User: The target is a YwqK family antitoxin from a Neisseriaceae bacterium: MYRLISKRGERFWYKNRNKHRSKGLPAVEWDNGTKEWYRNGKLHRDNDLPAIEWANGGKAFYFNGLLYQFMEHPNGTKEYRDFYGLLHRNKKPAIVYANGDKEYWVNGKRHKKNGPAVIYGKNKYWFENGNFIKRS

The starting binder is a nanobody: EVQLVESGGGLVQAGGSLRLSCAASGFTFSSYHMGWYRQAPGKQRVVVASINSDGRTQYANSVKGRFTISRDNAKNTVYLQMNSLKPEDTAVYYCARLSATFPFLPDSWGQGTQVTVSS

Computed backbone of the complex, before any changes:
Amino acid sequence: MYRLISKRGERFWYKNRNKHRSKGLPAVEWDNGTKEWYRNGKLHRDNDLPAIEWANGGKAFYFNGLLYQFMEHPNGTKEYRDFYGLLHRNKKPAIVYANGDKEYWVNGKRHKKNGPAVIYGKNKYWFENGNFIKRS
Amino acid sequence: EVQLVESGGGLVQAGGSLRLSCAASGFTFSSYHMGWYRQAPGKQRVVVASINSDGRTQYANSVKGRFTISRDNAKNTVYLQMNSLKPEDTAVYYCARLSATFPFLPDSWGQGTQVTVSS
């Protein structure tokens, strides 16, 4: 059951008893302008967007309730790190270079189970838990 | 000038509890994320827990369920309640102010307080 609870200019969207809102919209809107995105009761926002946008301009990134770090360098290279600061991204590249090269990292180690963990143009390299396996 | 002063460390038997405090001054405390880090002898300083400016918390897996970080913005103080202490928790514990903008990395540190857990 989807519900909107509105109180003194503050809005909260629920699915059953969990904060939730689809279509990339915030599930919590505070009267001071702070916005929060939730999926099934957990802070979450897709597309490298912050799941909390504080009124003062601060941002925090969450995926399924877990705080992560996202950085886009001036040249367009993107990096994803976990709470510990280790390179990490589940099922997606943890480093996406400006030129389209990619690296998959899990818990600070190069890793991809069903494919190359490192893709530099035509050159592909397979790693599992930081261990080099082969190249093509 | 940013100042962070930890207190509450000491010697405790395994299974015991301690509460650390960090008094903050020299900045708008309520606008910053804060963290507790620890450093065992010969090891790198590592995150234990963090608390967002809005009060949301994150924990290292090794302490989840045993430690609780909290803040009191009226007193400019961050706390670490440590329960069910183990000898592996022995370290110098540091309060940190985290950058207000991403990435949330420590930009200021306290002097540290020693926690020793004996068997």

Where do they meet?

Advisor: All structures and outcomes here are computed predictions, not measurements. Numbering runs sequentially along each chain, without an antibody scheme.

The site spans target strands and loops. The binder's CDR1 and CDR2 gather around target Trp54, with CDR2 also making polar contacts to Glu36, Tyr38 and Tyr62. CDR3 reaches target Gln69 and Met71, while the framework rests against target Phe83 and Tyr84.

User: If we mutate binder histidine 33 to tryptophan and alanine 100 to leucine, would that candidate bind better or worse than the start?

Advisor: Better, by prediction, so this candidate becomes the working design. In CDR1, His33 touches only target Trp54, whereas the larger Trp33 also reaches Ala60 and Leu67. In CDR3, Ala100 grazes target Gly58 and Leu100 has no stable partner. Nearby, binder Phe104 gains a backbone hydrogen bond to target Gln69. Wider hydrophobic coverage by tryptophan is a plausible cause, but neither mutation is tested alone.

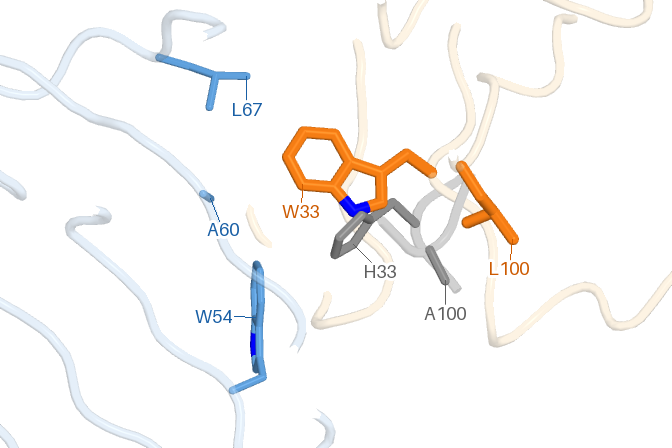
Histidine 33 to tryptophan and alanine 100 to leucine, with old side chains gray, new ones orange, and target Trp54, Ala60 and Leu67 blue. Dashes in these pictures mark polar contacts in a single prediction; some don't hold up in repeat predictions, and the text doesn't count them.

User: Does tryptophan 33 to tyrosine, with phenylalanine 102 to aspartate, compromise recognition?

Advisor: Yes, predicted recognition suffers badly. In the working design, Trp33 covers its hydrophobic patch and CDR3's Phe102 lies against target Gln69, Phe70, Met71, Glu79 and Arg81. The candidate cannot be placed reliably, so its contacts are unknown. Tyrosine offers less surface, and aspartate would put a charge near target Glu79.

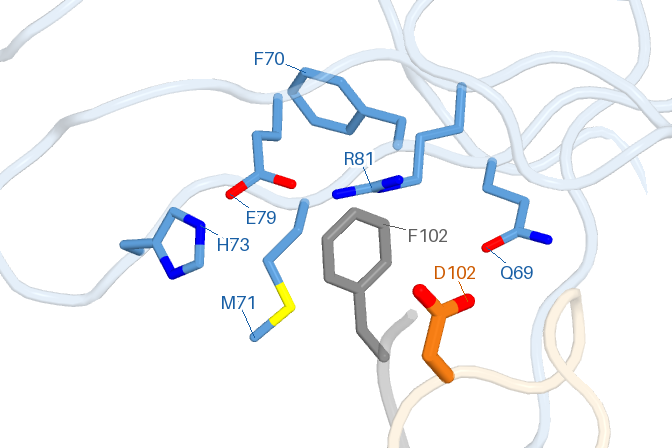
Phenylalanine 102 to aspartate, overlaid on the working pose near target Phe70, Met71 and Glu79.

User: Do tyrosine 59 to alanine and leucine 105 to phenylalanine raise, lower or preserve binding?

Advisor: They lower predicted binding. CDR2's Tyr59 only brushes target Phe83, and CDR3's Leu105 rests on target Gly85. No dependable pose emerges for the pair. Alanine may remove support within the binder, or the new ring may crowd the target loop.

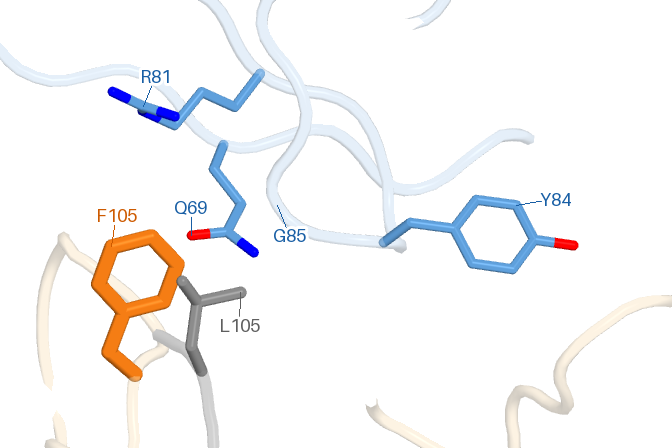
Leucine 105 to phenylalanine, with target Arg81, Tyr84 and Gly85.

User: Say we mutate glutamine 58 to arginine and phenylalanine 102 to leucine. Gain, loss or no real change?

Advisor: A large predicted loss, with no clear binding mode. CDR2's Gln58 hydrogen bonds to target Tyr62 and touches Leu67 and Phe83. A long, charged arginine probably suits those neighbors poorly, while Leu102 gives up a flat aromatic face.

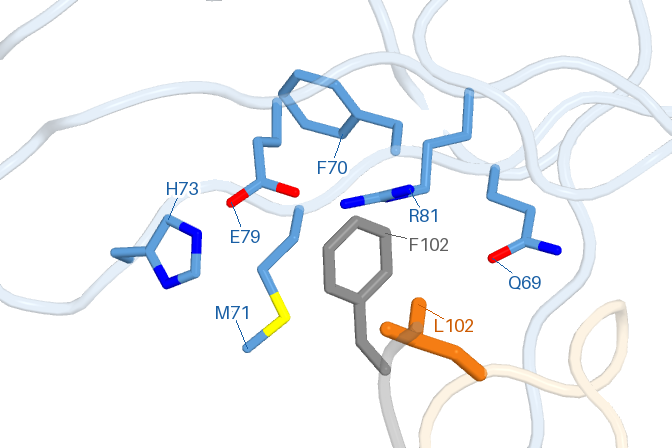
Phenylalanine 102 to leucine, overlaid near target Gln69, Phe70 and Met71.

User: Would tyrosine 59 to valine with proline 103 to asparagine bind better or worse?

Advisor: Far worse, in the prediction. Tyr59 has little target contact, while CDR3's Pro103 leans on target Arg81. The new contacts are uncertain, but proline restricts the backbone, so asparagine may loosen the loop between the binder's Phe102 and Phe104.

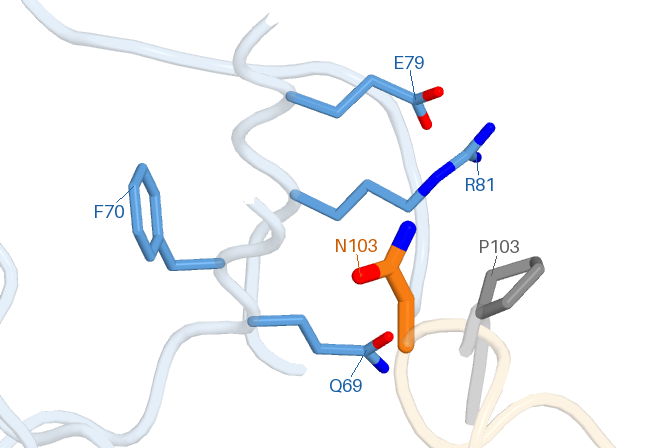
Proline 103 to asparagine, overlaid near target Gln69 and Arg81.

User: Does aspartate 54 to isoleucine, with phenylalanine 102 to glutamate, compromise recognition?

Advisor: Yes, severely, as modelled. CDR2's Asp54 lies against target Trp54 and hydrogen bonds to it, a bond that an isoleucine side chain cannot form. Glu102 would bring negative charge toward target Phe70 and Glu79. Either could matter, and there is no trustworthy pose to consult.

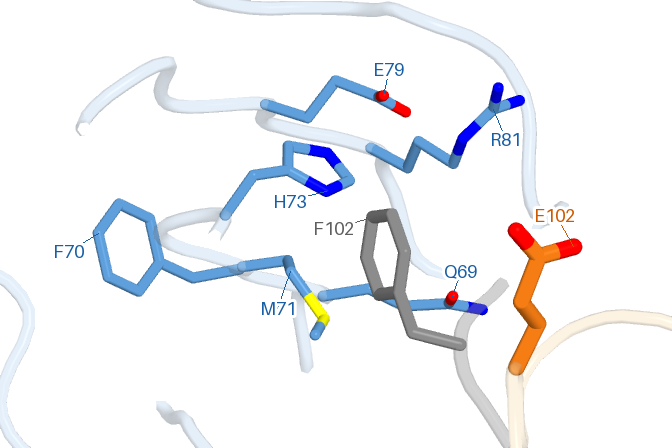
Phenylalanine 102 to glutamate, overlaid near target Phe70, Glu79 and Arg81.

User: Does serine 50 to glycine raise, lower or preserve binding?

Advisor: It sharply lowers predicted binding and leaves the placement unresolved. CDR2's Ser50 hardly reaches target Phe83, so contacts do not explain this. Glycine's flexibility may unsettle the base of the loop.

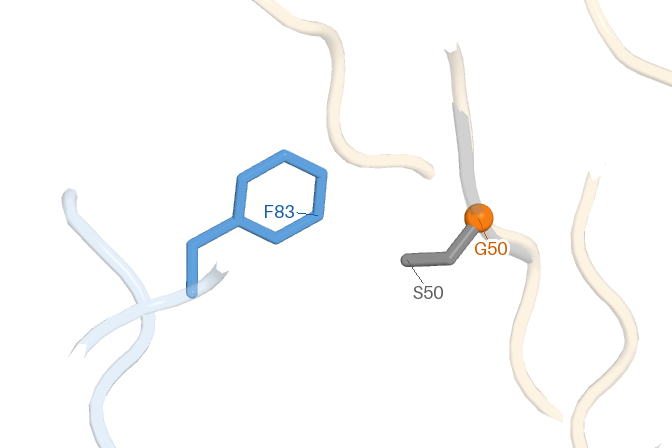
Serine 50 to glycine, overlaid near target Phe83.

User: Take tyrosine 59 to isoleucine and phenylalanine 104 to histidine. Gain, loss or neither?

Advisor: A heavy loss is expected. Tyr59 is marginal to the interface, but CDR3's Phe104 sits against target Gln69 and hydrogen bonds to it through the backbone. Although the new arrangement is uncertain, histidine's smaller, more polar ring may pack less well.

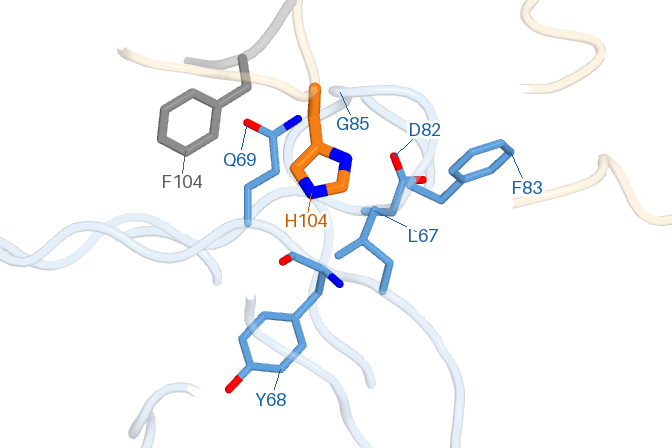
Phenylalanine 104 to histidine, overlaid near target Leu67, Gln69 and Phe83.

User: Would tyrosine 59 to arginine with phenylalanine 104 to tyrosine be better or worse?

Advisor: Much worse by prediction, with no convincing pose. Arg59 would add charge near target Phe83. Tyr104 keeps the ring that meets target Gln69, but its hydroxyl may be costly to bury without a partner.

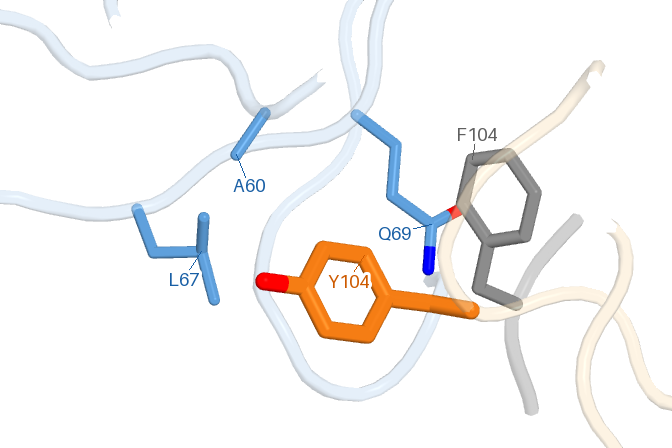
Phenylalanine 104 to tyrosine, with target Ala60, Leu67 and Gln69.

User: Do threonine 101 to proline and proline 103 to glycine compromise recognition?

Advisor: Yes, modelled recognition falls steeply, and the binder finds no definite position. Thr101 has no lasting target contact, while Pro103 meets target Arg81. Stiffening one position and freeing the other could reshape CDR3 around Phe102.

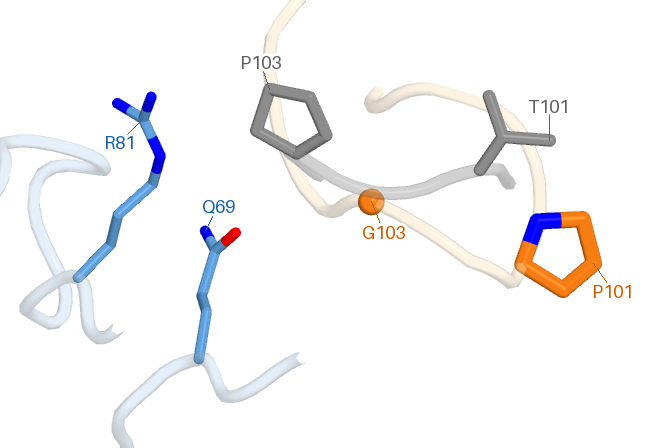
Threonine 101 to proline and proline 103 to glycine, overlaid near target Gln69 and Arg81.

User: Do phenylalanine 102 to leucine and leucine 105 to isoleucine raise, lower or preserve binding?

Advisor: They lower computed binding. Both positions stay hydrophobic, so shape may be the issue. Leucine offers less surface to target Phe70 and Met71, and isoleucine branches closer to the backbone where Leu105 meets target Gly85. Neither new side chain can be located with confidence.

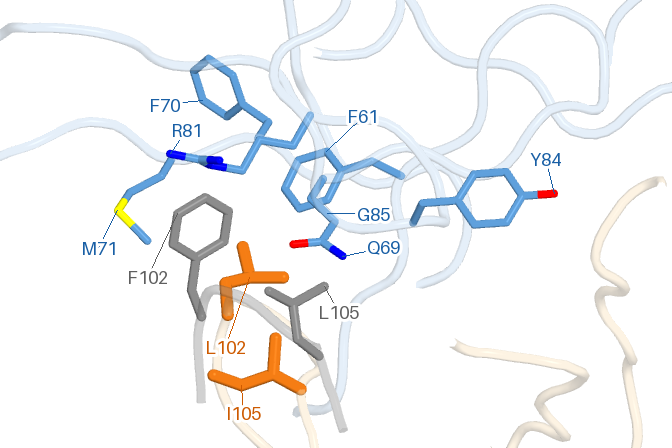
Phenylalanine 102 to leucine and leucine 105 to isoleucine, with target Phe70, Met71 and Gly85.

User: Consider aspartate 54 to threonine and arginine 56 to leucine. Gain, loss or neither?

Advisor: A large predicted loss, without a settled pose. CDR2's Arg56 forms a salt bridge with target Glu36 and lies along Ile52. Leucine cannot supply that charge, and threonine may not reproduce Asp54's hydrogen bond to target Trp54.

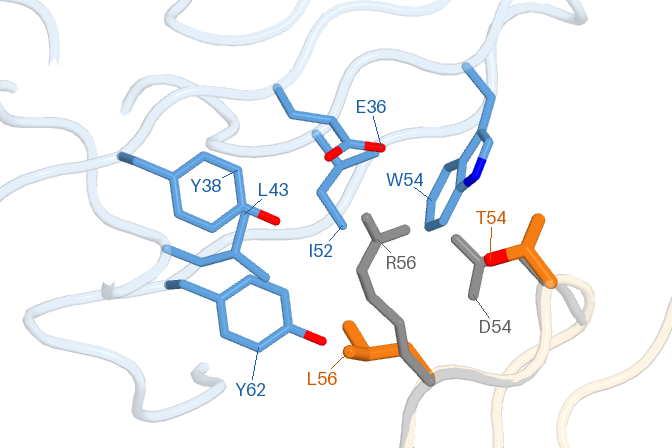
Aspartate 54 to threonine and arginine 56 to leucine, overlaid near target Glu36, Ile52 and Trp54.

User: Would asparagine 52 to leucine with glutamine 58 to histidine bind better or worse?

Advisor: It is predicted to bind better, and both CDR2 mutations join the working design. Position 52 trades a hydrogen bond to target Tyr62 for packing against Trp54. His58 keeps glutamine's hydrogen bond to target Tyr62 and its contacts with Leu67 and Phe83, and adds packing against Tyr62. Binder Ser50 also settles against target Phe83. This aromatic surface seems to reward added packing, though the credit cannot be divided.

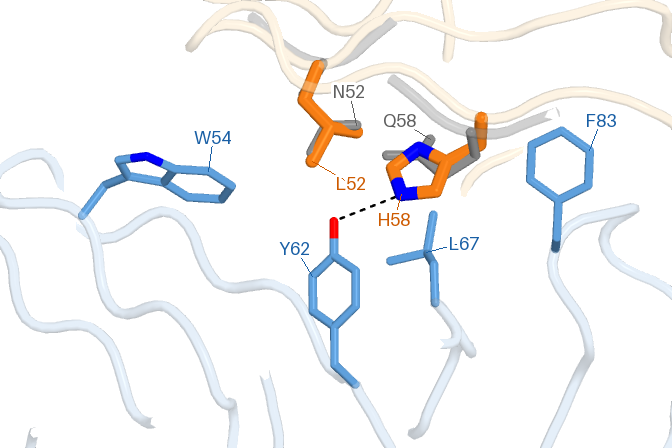
Asparagine 52 to leucine and glutamine 58 to histidine, with target Trp54, Tyr62, Leu67 and Phe83.

User: Does arginine 56 to lysine compromise recognition?

Advisor: Yes, greatly, according to the prediction. Arg56 now pairs with target Glu36, hydrogen bonds to Tyr38 and touches Leu43 and Ile52. Lysine keeps the charge yet yields no reliable pose, suggesting that arginine's reach and flat, multi-donor tip matter.

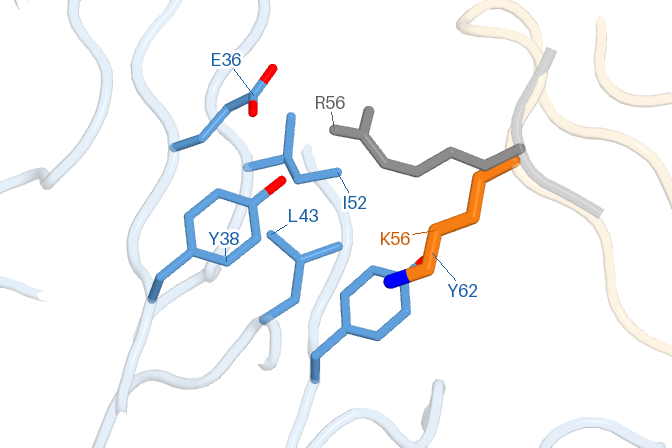
Arginine 56 to lysine, overlaid near target Glu36, Tyr38, Leu43 and Ile52.

User: Does tyrosine 59 to phenylalanine raise, lower or preserve binding?

Advisor: It roughly preserves predicted binding, and the working design keeps tyrosine. Either ring only skims target Phe83, so the hydroxyl appears dispensable.

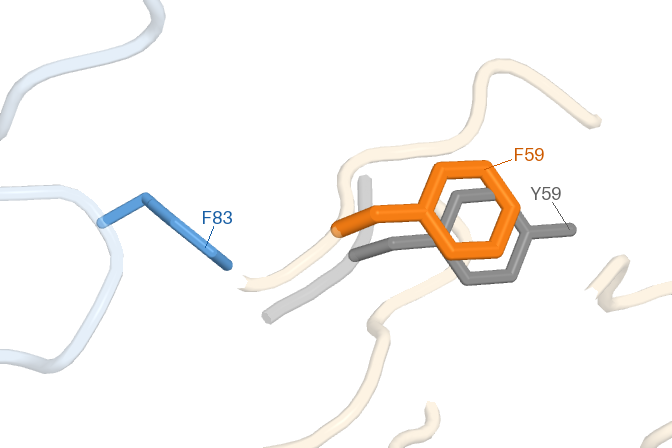
Tyrosine 59 to phenylalanine, with target Phe83.

User: Say we mutate serine 53 to leucine. Gain, loss or no real change?

Advisor: A predicted gain, which enters the working design. CDR2's Ser53 has no consistent partner, whereas Leu53 reaches target Trp54, probably burying more of its ring. Elsewhere, binder Asn61 regains a backbone hydrogen bond to target Tyr84, Leu105 leaves target Gly85, and Asp54 comes near the like charge of target Glu36.

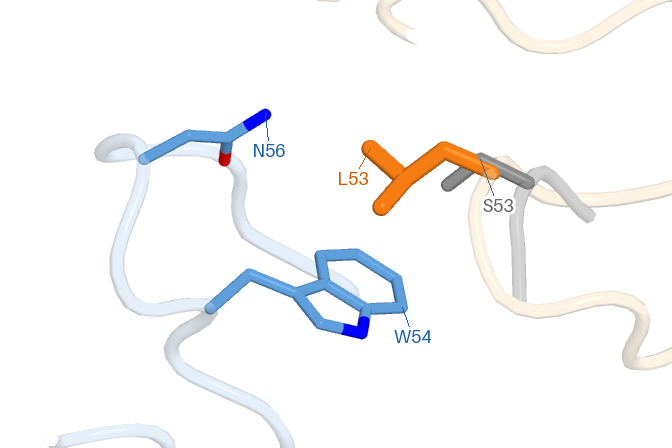
Serine 53 to leucine, with target Trp54 and Asn56.

User: Would tyrosine 59 to histidine with phenylalanine 104 to tryptophan bind better or worse?

Advisor: Worse, as modelled. His59 grazes target Phe83 just as tyrosine does. Phe104 by now nestles among target Leu67, Tyr68, Gln69, Asp82 and Phe83. Trp104 makes a backbone hydrogen bond to Gln69 but loses Asp82 and Phe83, so the larger ring may fit less well, though His59 could contribute.

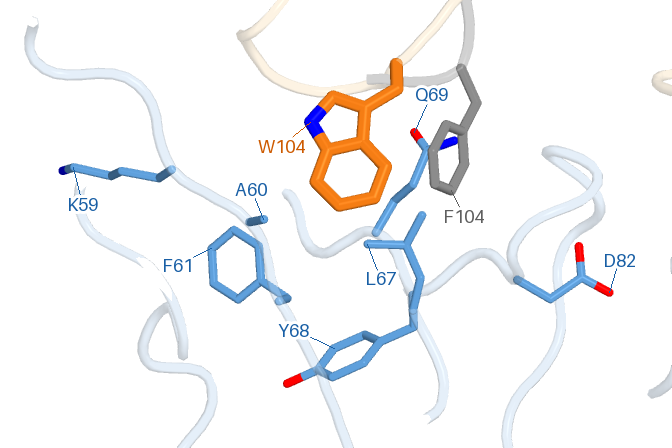
Phenylalanine 104 to tryptophan, with target Leu67, Tyr68, Gln69 and Asp82.

User: Do tryptophan 33 to methionine and proline 103 to aspartate compromise recognition?

Advisor: Yes, predicted recognition is far poorer, and the pose is in doubt. Methionine probably cannot cover target Trp54, Ala60 and Leu67 as tryptophan does. Pro103 now scarcely meets target Gln69, so aspartate may act through loop shape or added charge.

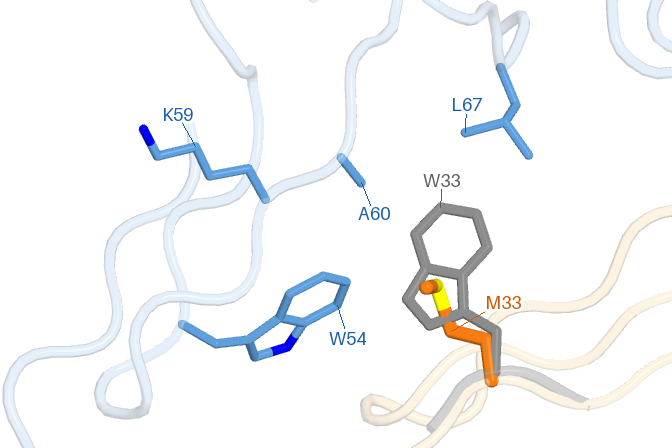
Tryptophan 33 to methionine, overlaid near target Trp54, Ala60 and Leu67.

User: Which candidate ranks highest overall?

Advisor: The one carrying Trp33, Leu52, Leu53, His58 and Leu100: EVQLVESGGGLVQAGGSLRLSCAASGFTFSSYWMGWYRQAPGKQRVVVASILLDGRTHYANSVKGRFTISRDNAKNTVYLQMNSLKPEDTAVYYCARLSLTFPFLPDSWGQGTQVTVSS

It is predicted to bind far better than the start, with moderate confidence in its interface.

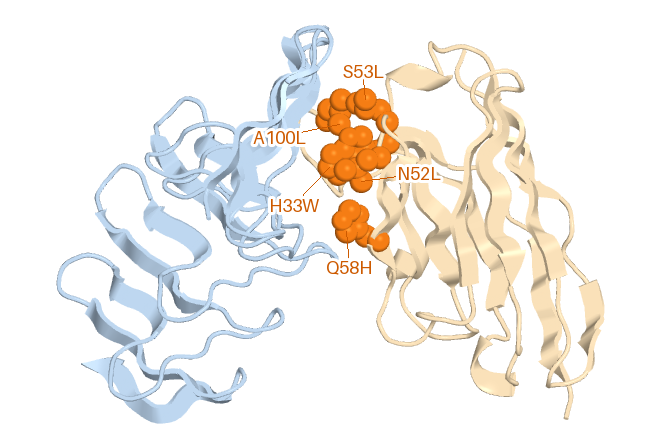
The final complex, with the target pale blue, the binder pale orange and mutated side chains as orange spheres.

User: What does this target want from a binder?

Advisor: The predictions favor hydrophobic cover for target Trp54, supplied by binder Trp33, Leu52 and Leu53, alongside a hydrogen bond from Asp54. They favor arginine at binder position 56 for target Glu36 and Tyr38, and a side chain like histidine at 58 that both packs against and hydrogen bonds to target Tyr62. In CDR3, they favor Phe102 against target Met71 and Phe104 between target Leu67 and Phe83. Framework residues Val47, Ala60 and Asn61 meet target Tyr84, though no alternatives are tested.

The clearest things to avoid are lysine at binder position 56 and glycine at 50. Replacing Phe102, Pro103 or Phe104 also looks unfavorable, even with similar residues, although that evidence comes entirely from paired mutations.